Researcher: The target is a GGDEF domain-containing protein from Acetobacteraceae: MPAMSDSSEGRESDQHRDPLTGAVTEPALLRFLEAVLGMTETNGPRVGMLCLEIDGLEALEVHHGLVVRNAVLLGVADRMHEKVRIQDLVGRVDSGFGICLAEIFPAQALNAAERLARAVRRSPIPTPVGALPLTCSIGLVLSSGAGETGPELLAQARMLRDAARKAGGDGVMSALPPDP

The starting nanobody is: EVQLVESGGGLVQPGGSLRLSCAASGFLIDLYNMYWVRQAPGKGLEWVATIMSDDGATYYVDSVKGRFTISRDNAKKSLYLQMNSLRAEDTAVYYCARPSYLIKGDDGRPTAKMYRGQGTLVTVSS

This is the structural model for those sequences.
Amino acid sequence: MPAMSDSSEGRESDQHRDPLTGAVTEPALLRFLEAVLGMTETNGPRVGMLCLEIDGLEALEVHHGLVVRNAVLLGVADRMHEKVRIQDLVGRVDSGFGICLAEIFPAQALNAAERLARAVRRSPIPTPVGALPLTCSIGLVLSSGAGETGPELLAQARMLRDAARKAGGDGVMSALPPDP
Amino acid sequence: EVQLVESGGGLVQPGGSLRLSCAASGFLIDLYNMYWVRQAPGKGLEWVATIMSDDGATYYVDSVKGRFTISRDNAKKSLYLQMNSLRAEDTAVYYCARPSYLIKGDDGRPTAKMYRGQGTLVTVSS
């Protein structure tokens, strides 16, 4: 089934939203992260960047095909959108997701990451081949007020996500400043 | 329209107390993190306190911990700052605030806005 129109009618979802999941594209997520960072000069709440990948997603696609992979992505995206706050933004990063956590403190951010991990783990994800039990690997970083850029925070969150995967998956790795 | 109106400032002696209020309209106050910030004479804005929308947790700058309490009443659409054991260095114009972040436009270009009232002056002086 074709996922894109061949018309030039200017499909705005194709420019900044993933039509499968409704998550924004990585460039749109990064622009939002930069905008939020520009507003944190008051030395209060921090900005969080979270990267999440679904454990074993590549193997899942090899074994069950793209339709099941897409059902898993959609199911996880729905759970991410249900758990984030009105000021947060969910986007696509690599084969998974990124979440910009606007206006957040370190302990809150860790709790949010753990809630997301539990939301994926706690119940199987519906797919055409049945509900599949899944876990995810999460990297979480917060701005420290040292002038970090959006690309730097995103890169750090990716590295922490990869470390969580290498540590066995189903977990959170984080780099957080002290609570104020 | 989003509007924030601060009140309750005034002149108070060191060691005294004041309660600031912020009337909010145009939005549901419990859906957003709400802030108190202040600006002392000749200085920039300083974050004072935040109450979080998701769990109601409160956070304070070190210089006011144990003396100030942020709270809200969602039914009255109001935010409060109870200030006790006031010191001369607490003299400032106090603002309540709500940040907002929006994705708009063809290219997903975000905008960011700080909603803030006109402030209320607190003077701590003998």
């Amino acid at each position: 089934m074709p996922a894109m129109s061949d018309s030039s009618e200017g499909r705005e979802s194709d420019q900044h939203r993933d039509p499968l999941t409704g998550a924004v594209t990585e460039p749109a997520l990064l622009r939002f992260l930069e905008a939020v960072l520009g507003m944190t000069e008051t030395n209060g709440p921090r900005v969080g960047m979270l990267c999440l990948e679904i454990d074993g997603l590549e193997a899942l696609e090899v074994h069950h095909g793209l339709v099941v992979r897409n059902a898993v992505l959609l199911g996880v995206a729905d759970r991410m959108h249900e758990k984030v706050r009105i000021q947060d933004l969910v986007g696509r990063v690599d084969s998974g997701f990124g979440i910009c956590l606007a206006e957040i403190f370190p302990a809150q951010a860790l709790n949010a990451a753990e809630r997301l991990a539990r939301a994926v783990r706690r119940s199987p994800i519906p797919t055409p081949v049945g509900a599949l039990p899944l876990t995810c690997s999460i990297g979480l970083v917060l701005s420290s007020g040292a002038g970090e850029t959006g690309p730097e925070l995103l890169a750090q969150a990716r590295m922490l996500r990869d470390a969580a995967r290498k540590a066995g998956g189903d977990g959170v790795m984080s780099a957080l400043p002290p609570d104020p | 329209e989003v509007q924030l109106v601060e009140s309750g400032g005034g002149l108070v002696q060191p060691g005294g107390s004041l309660r600031l209020s912020c009337a909010a309209s145009g939005f549901l106050i419990d859906l957003y993190n709400m802030y108190w910030v202040r600006q002392a004479p000749g200085k920039g804005l300083e974050w004072v306190a935040t109450i979080m929308s998701d769990d109601g947790a409160t956070y304070y700058v070190d210089s006011v911990k144990g003396r100030f309490t942020i709270s809200r009443d969602n039914a009255k659409k109001s935010l409060y700052l109870q200030m006790n054991s006031l010191r001369a260095e607490d003299t400032a114009v106090y603002y309540c605030a709500r940040p907002s972040y929006l994705i708009k436009g063809d290219d997903g270009r975000p905008t960011a806005k700080m909603y803030r009232g006109q402030g209320t002056l607190v003077t701590v002086s003998s």

Modeller: Every structure and effect on binding here is computed, not measured.

Researcher: Numbering each chain sequentially, what happens with histidine in place of the binder's Asp55, a CDR2 residue that grazes target Gln108?

Modeller: The swap is predicted to be strongly deleterious. No reliable binding arrangement emerges, which so slight a contact does not explain.

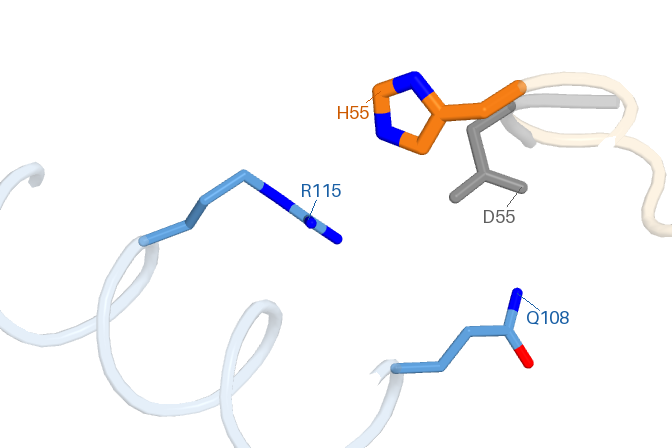
Histidine (orange) in place of Asp55 (gray), overlaid on the earlier pose, with target Gln108 and Arg115 in blue. Throughout, dashed lines are the polar contacts of just the one model drawn; the text counts only contacts that most of the models share.

Researcher: In CDR3, Ile103 rests against target Leu89, and Arg109 brushes target Arg31. What about leucine in place of Ile103 and glycine in place of Arg109?

Modeller: Together they are predicted to be highly deleterious, leaving the binder's placement uncertain. Glycine might loosen the loop, but the two effects cannot be separated.

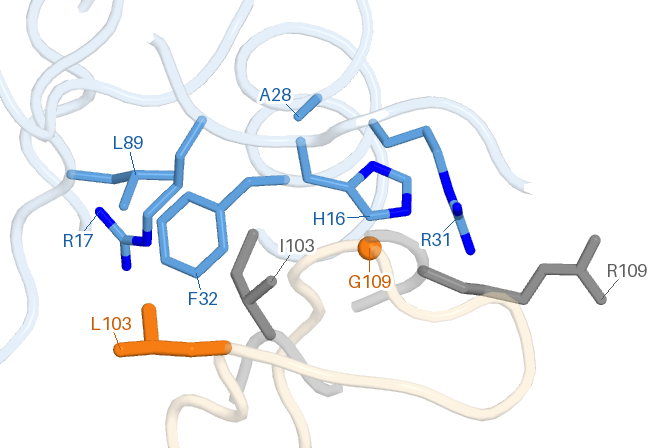
Leucine in place of Ile103 and glycine in place of Arg109, with target Arg31, Phe32 and Leu89.

Researcher: And glutamate in place of Gly108, which skims target His16 and Arg31 from CDR3?

Modeller: A strongly deleterious effect is predicted, with no convincing complex. The loop may need glycine's small size or backbone freedom here.

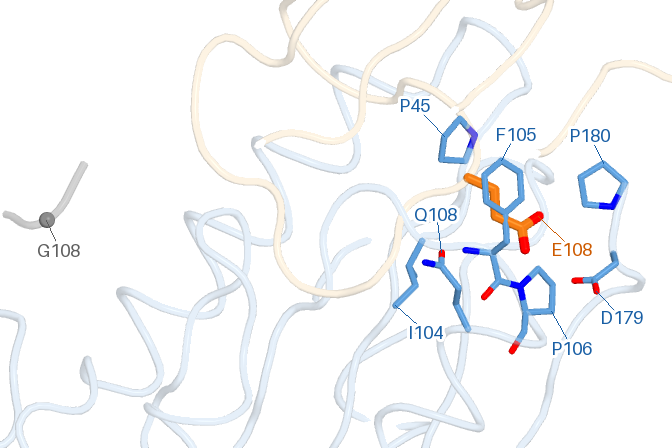
Glutamate in place of Gly108, overlaid on the earlier pose, with target Pro45, Phe105 and Gln108.

Researcher: Met52 in CDR2 lies against target Phe105 and Gln108. How does serine in place of Met52 fare?

Modeller: It is predicted to be deleterious. Serine hydrogen-bonds to target Gln108 but gives up Phe105. Binder Asn33 loses packing and a hydrogen bond with target Glu103, while binder Ile103 reaches target His16. The new bond probably cannot repay the lost nonpolar contact.

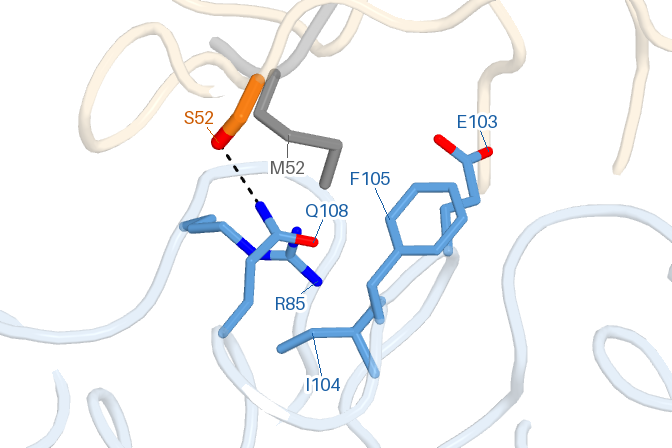
Serine in place of Met52, with target Glu103, Phe105 and Gln108.

Researcher: Take aspartate in place of Tyr35 and threonine in place of Ile103. The CDR1 tyrosine meets target Pro45 and Glu103, hydrogen-bonding to the latter, and the isoleucine meets target Leu89.

Modeller: This candidate is predicted to be about neutral, so the starting design remains the template. The binder sits differently, with Asp35 just grazing target Gln108 and Thr103 making no lasting contact. The result therefore says little about what the original arrangement tolerates.

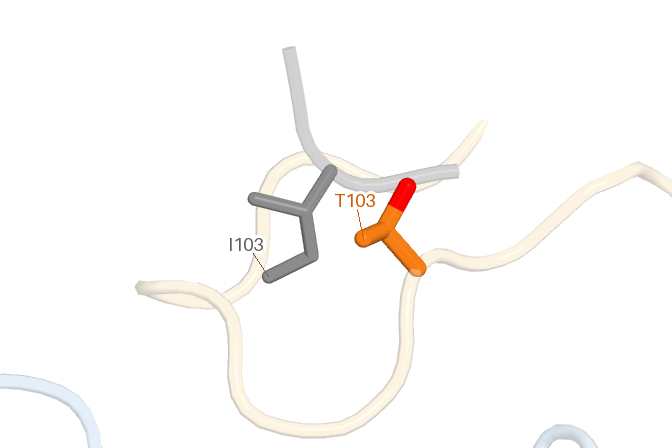
Threonine in place of Ile103, with the old binder overlaid on the new pose.

Researcher: What of methionine in place of that same Tyr35, plus lysine in place of Pro110, which nestles against target Arg31, Phe32 and Ala35 from CDR3?

Modeller: The pair is predicted to be severely deleterious, and no dependable pose results. Methionine lacks tyrosine's hydroxyl, and lysine brings positive charge near target Arg31. Either could be responsible.

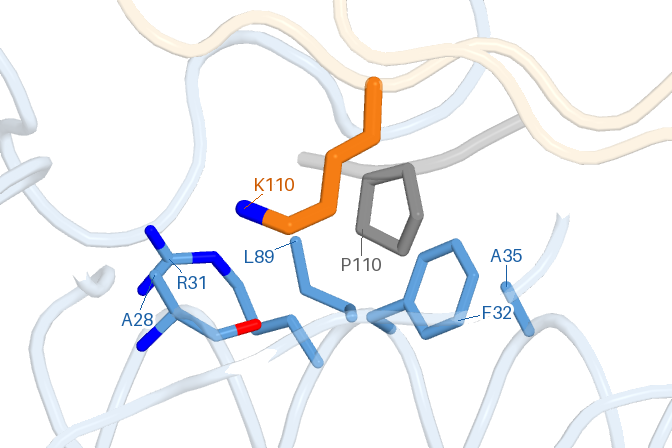
Lysine in place of Pro110, with target Arg31, Phe32 and Ala35.

Researcher: Consider valine in place of Tyr35 with glutamate in place of Asp54. That CDR2 aspartate touches target Arg85 and hydrogen-bonds to Gln108.

Modeller: This too is predicted to be strongly deleterious, with the docking unresolved. Valine is probably too short to supply tyrosine's contacts, though the longer acid may also fit poorly.

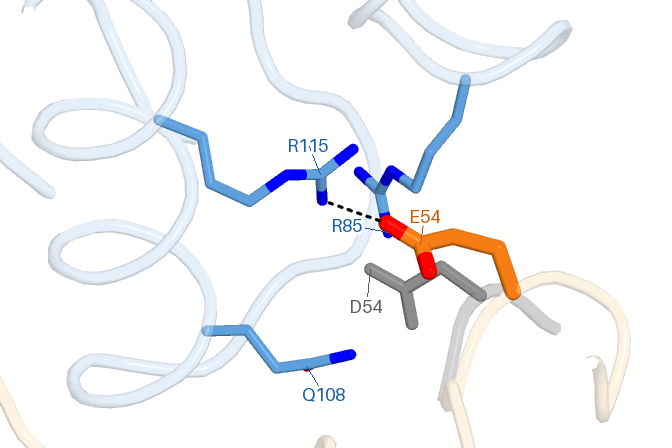
Glutamate in place of Asp54, with target Arg85, Gln108 and Arg115.

Researcher: How about leucine in place of Ile103, beside target Leu89, with proline in place of Gly105, a CDR3 residue that brushes target His16?

Modeller: The combination is predicted to be beneficial and becomes the template. Leucine keeps target Leu89 and adds Val24 and Phe32, while proline skims target Ser13, Asp14 and His16. Binder Tyr59 gains target Pro180, and binder Asn33 stops packing against target Glu103. Leucine may fill the hydrophobic patch better, and proline may steady the loop. Neither earns sole credit, since the same leucine fares badly alongside glycine at 109.

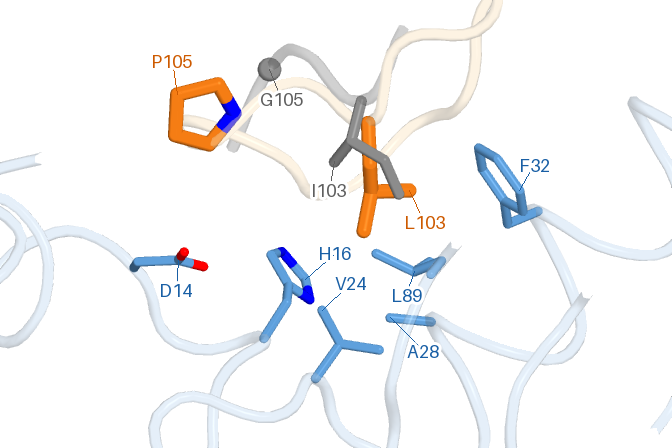
Leucine in place of Ile103 and proline in place of Gly105, with target His16, Val24, Phe32 and Leu89.

Researcher: What follows from histidine in place of Met52, against target Phe105 and Gln108, and valine in place of CDR3's Met114, against target Met39?

Modeller: The predicted effect is highly deleterious, and the binder cannot be placed reliably. A more polar residue at 52 or a shorter one at 114 could weaken nonpolar packing.

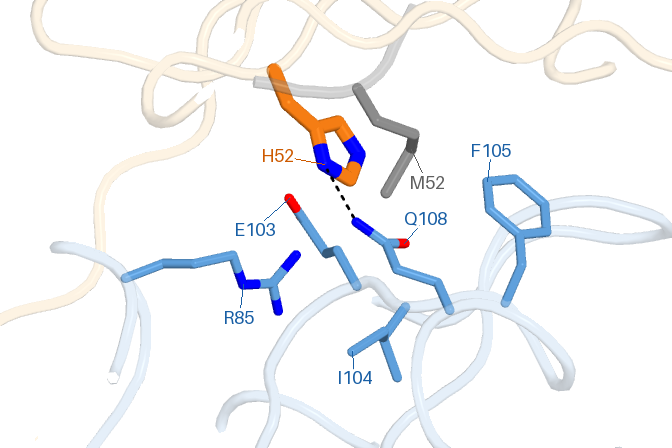
Histidine in place of Met52, with target Glu103, Phe105 and Gln108.

Researcher: Suppose the only swap is phenylalanine in place of Tyr35, which leans on target Pro45 and hydrogen-bonds to Glu103.

Modeller: That is predicted to be strongly deleterious, with no trustworthy pose. Only the hydroxyl is removed, suggesting that its bond to target Glu103 anchors this binding arrangement. The neutral candidate with aspartate here sits differently, so it may not need that anchor.

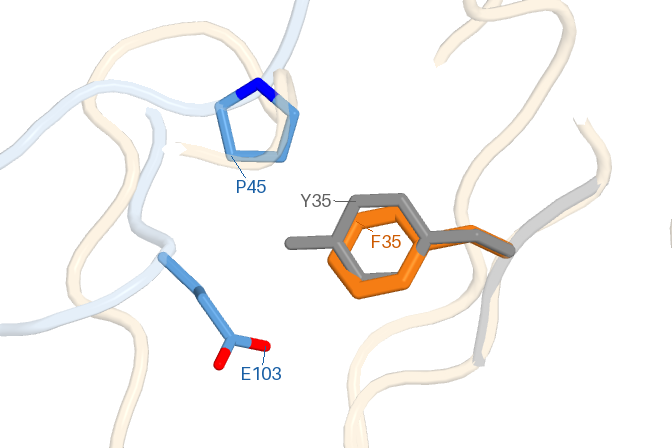
Phenylalanine in place of Tyr35, overlaid on the earlier pose, with target Pro45 and Glu103.

Researcher: CDR3's Tyr101 contacts target Phe32, Val36, Met39 and Ala102, and hydrogen-bonds to Glu103. What about phenylalanine in place of Tyr101, with arginine in place of Pro110 on the target's Arg31 to Ala35 stretch?

Modeller: They are predicted to be severely deleterious. Phenylalanine keeps much of the packing and adds target Gln87, but loses Val36 and the hydrogen bond. Arginine leaves target Arg31 and Ala35, lying against Phe32 and Leu89 and bonding to the backbones of Ile86 and Asp88. Binder Asp54 also loses its bond to target Gln108. The new contacts apparently cannot compensate, though either swap may be the cause.

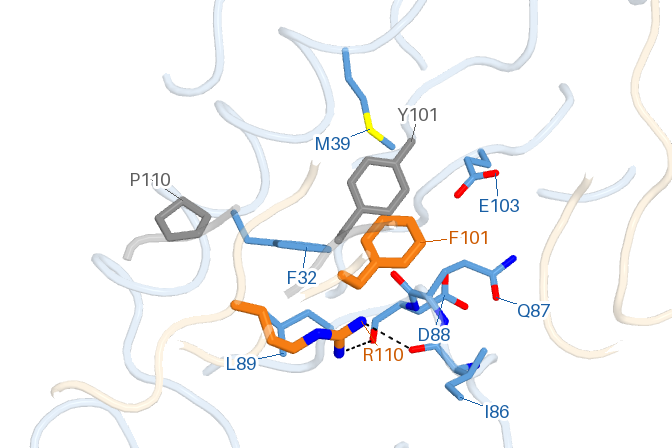
Phenylalanine in place of Tyr101 and arginine in place of Pro110, with target Phe32, Ile86, Asp88 and Glu103.

Researcher: And glutamine in place of Asn33, with histidine in place of Pro105? The CDR1 asparagine hydrogen-bonds to target Glu103's backbone and side chain, and the proline grazes target Ser13, Asp14 and His16.

Modeller: A strongly deleterious result is predicted, without a credible complex. Glutamine's extra length may spoil the bonding geometry, or the loop may miss proline's rigidity.

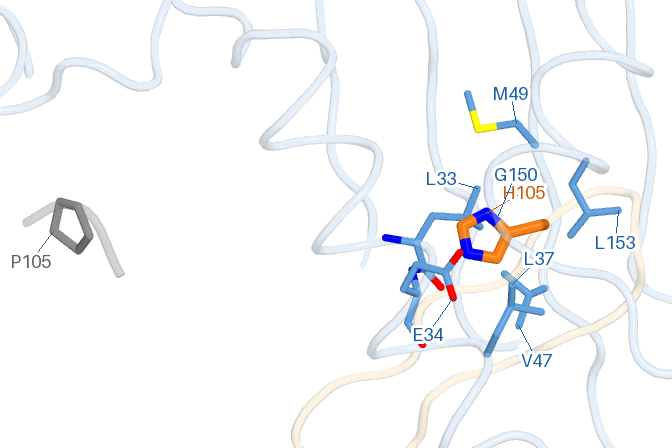
Histidine in place of Pro105, overlaid on the earlier pose, with target Leu33, Glu34 and Leu37.

Researcher: Leu31 in CDR1 only brushes target Ile86 and Gln87, as Ala57 in CDR2 does target Gln108. What comes of phenylalanine in place of Leu31 and valine in place of Ala57?

Modeller: They are predicted to be roughly neutral, and the template stands. Phenylalanine skims target Ile86, and valine finds no stable partner. Both positions seem peripheral, so added bulk buys little.

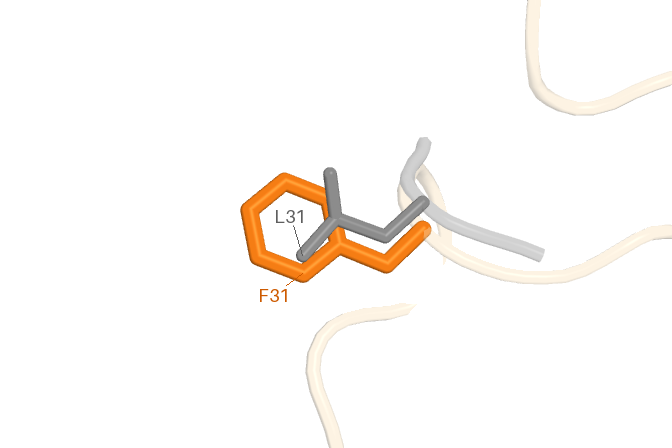
Phenylalanine in place of the binder's Leu31.

Researcher: Within CDR3, what about tyrosine in place of Pro99, which rests on target Glu103, and phenylalanine in place of Leu102, which grazes target Phe32?

Modeller: This candidate is predicted to be beneficial, and both swaps enter the template. Tyrosine lies against target Met39, while phenylalanine still only grazes Phe32. Binder Asn33 and Tyr101 lose bonds to target Glu103's side chain, as binder Asp54 does to target Gln108. Aromatic packing against methionine may outweigh those losses, but neither swap is tested alone.

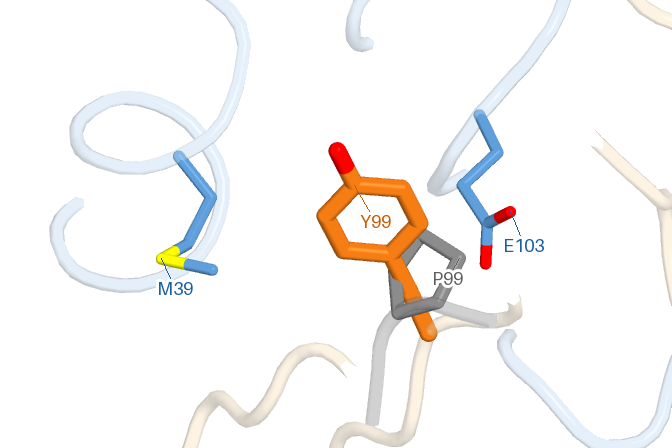
Tyrosine in place of Pro99, with target Met39 and Glu103.

Researcher: How does the binder take tyrosine in place of Ala57, near target Gln108, and arginine in place of Gly108, whose backbone now hydrogen-bonds to target Arg31?

Modeller: The pair is predicted to be deleterious. Arginine keeps the backbone bond, and tyrosine makes no consistent contact. Binder Asn33 and Asp54 regain their bonds, but target Gln108 loses binder Asp55 and Tyr59, and target Met39 loses binder Tyr101. The added bulk may shift the interface unfavorably.

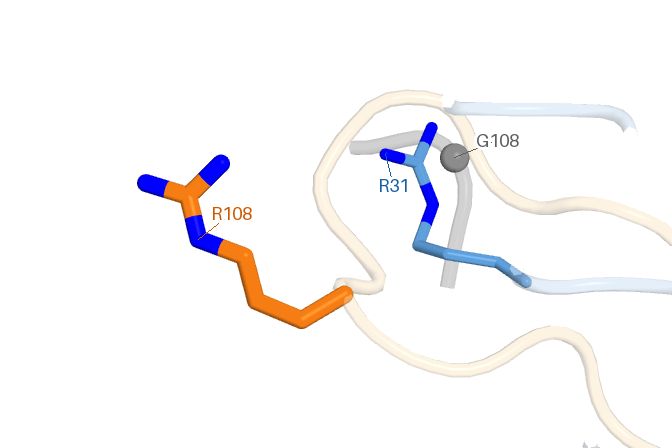
Arginine in place of Gly108, with target Arg31 and the old binder overlaid on the new pose.

Researcher: What about phenylalanine in place of Met52, against target Phe105 and Gln108?

Modeller: On its own, it is predicted to be beneficial, and it joins the template. The ring keeps those contacts and adds target Pro45 and Glu103. Binder Asn33 now bonds to that glutamate's side chain instead of its backbone, and binder Asp55 loses its bond to target Gln108. A broad nonpolar ring probably fills this site better than methionine, small serine or polar histidine.

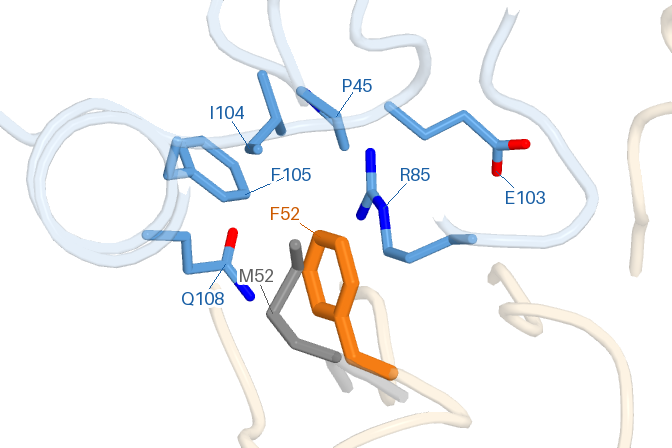
Phenylalanine in place of Met52, with target Pro45, Glu103, Phe105 and Gln108.

Researcher: Which candidate is best overall?

Modeller: The one carrying Phe52, Tyr99, Phe102, Leu103 and Pro105. Relative to the start, these swaps together are predicted to be strongly beneficial, with a confidently modelled interface. Its sequence is: EVQLVESGGGLVQPGGSLRLSCAASGFLIDLYNMYWVRQAPGKGLEWVATIFSDDGATYYVDSVKGRFTISRDNAKKSLYLQMNSLRAEDTAVYYCARYSYFLKPDDGRPTAKMYRGQGTLVTVSS

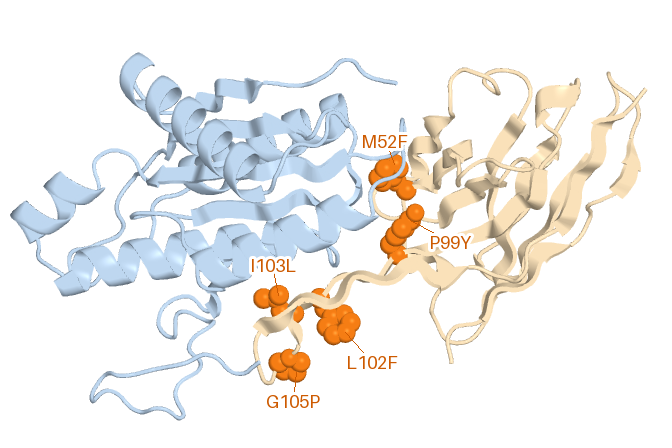
The final complex, with the target pale blue, the binder pale orange and side chains that differ from the start as orange spheres.

Researcher: What does this target want from a binder?

Modeller: The predictions favor hydrophobic packing on either side of a polar anchor. Binder Phe52, Tyr59 and framework Trp47 cover the region around target Pro45 and Phe105, with a large nonpolar ring preferred at 52. In CDR3, aromatic Tyr99 and Tyr101 and aliphatic Leu103, Pro110 and Ala112 cover the target helix from Arg31 to Met39 and nearby Val24 and Leu89. Between these patches, target Glu103 takes hydrogen bonds from binder Asn33 and Tyr35, with the clearest evidence for Tyr35's hydroxyl.

They also favor keeping the binder's Gly108 and, less certainly, Pro105, whose backbones bond to target Arg31 and His16 respectively. They argue against small or polar residues at binder position 52 and, from paired swaps only, against long positive side chains at 110. Extra bulk at peripheral positions 31 and 57 shows no predicted benefit.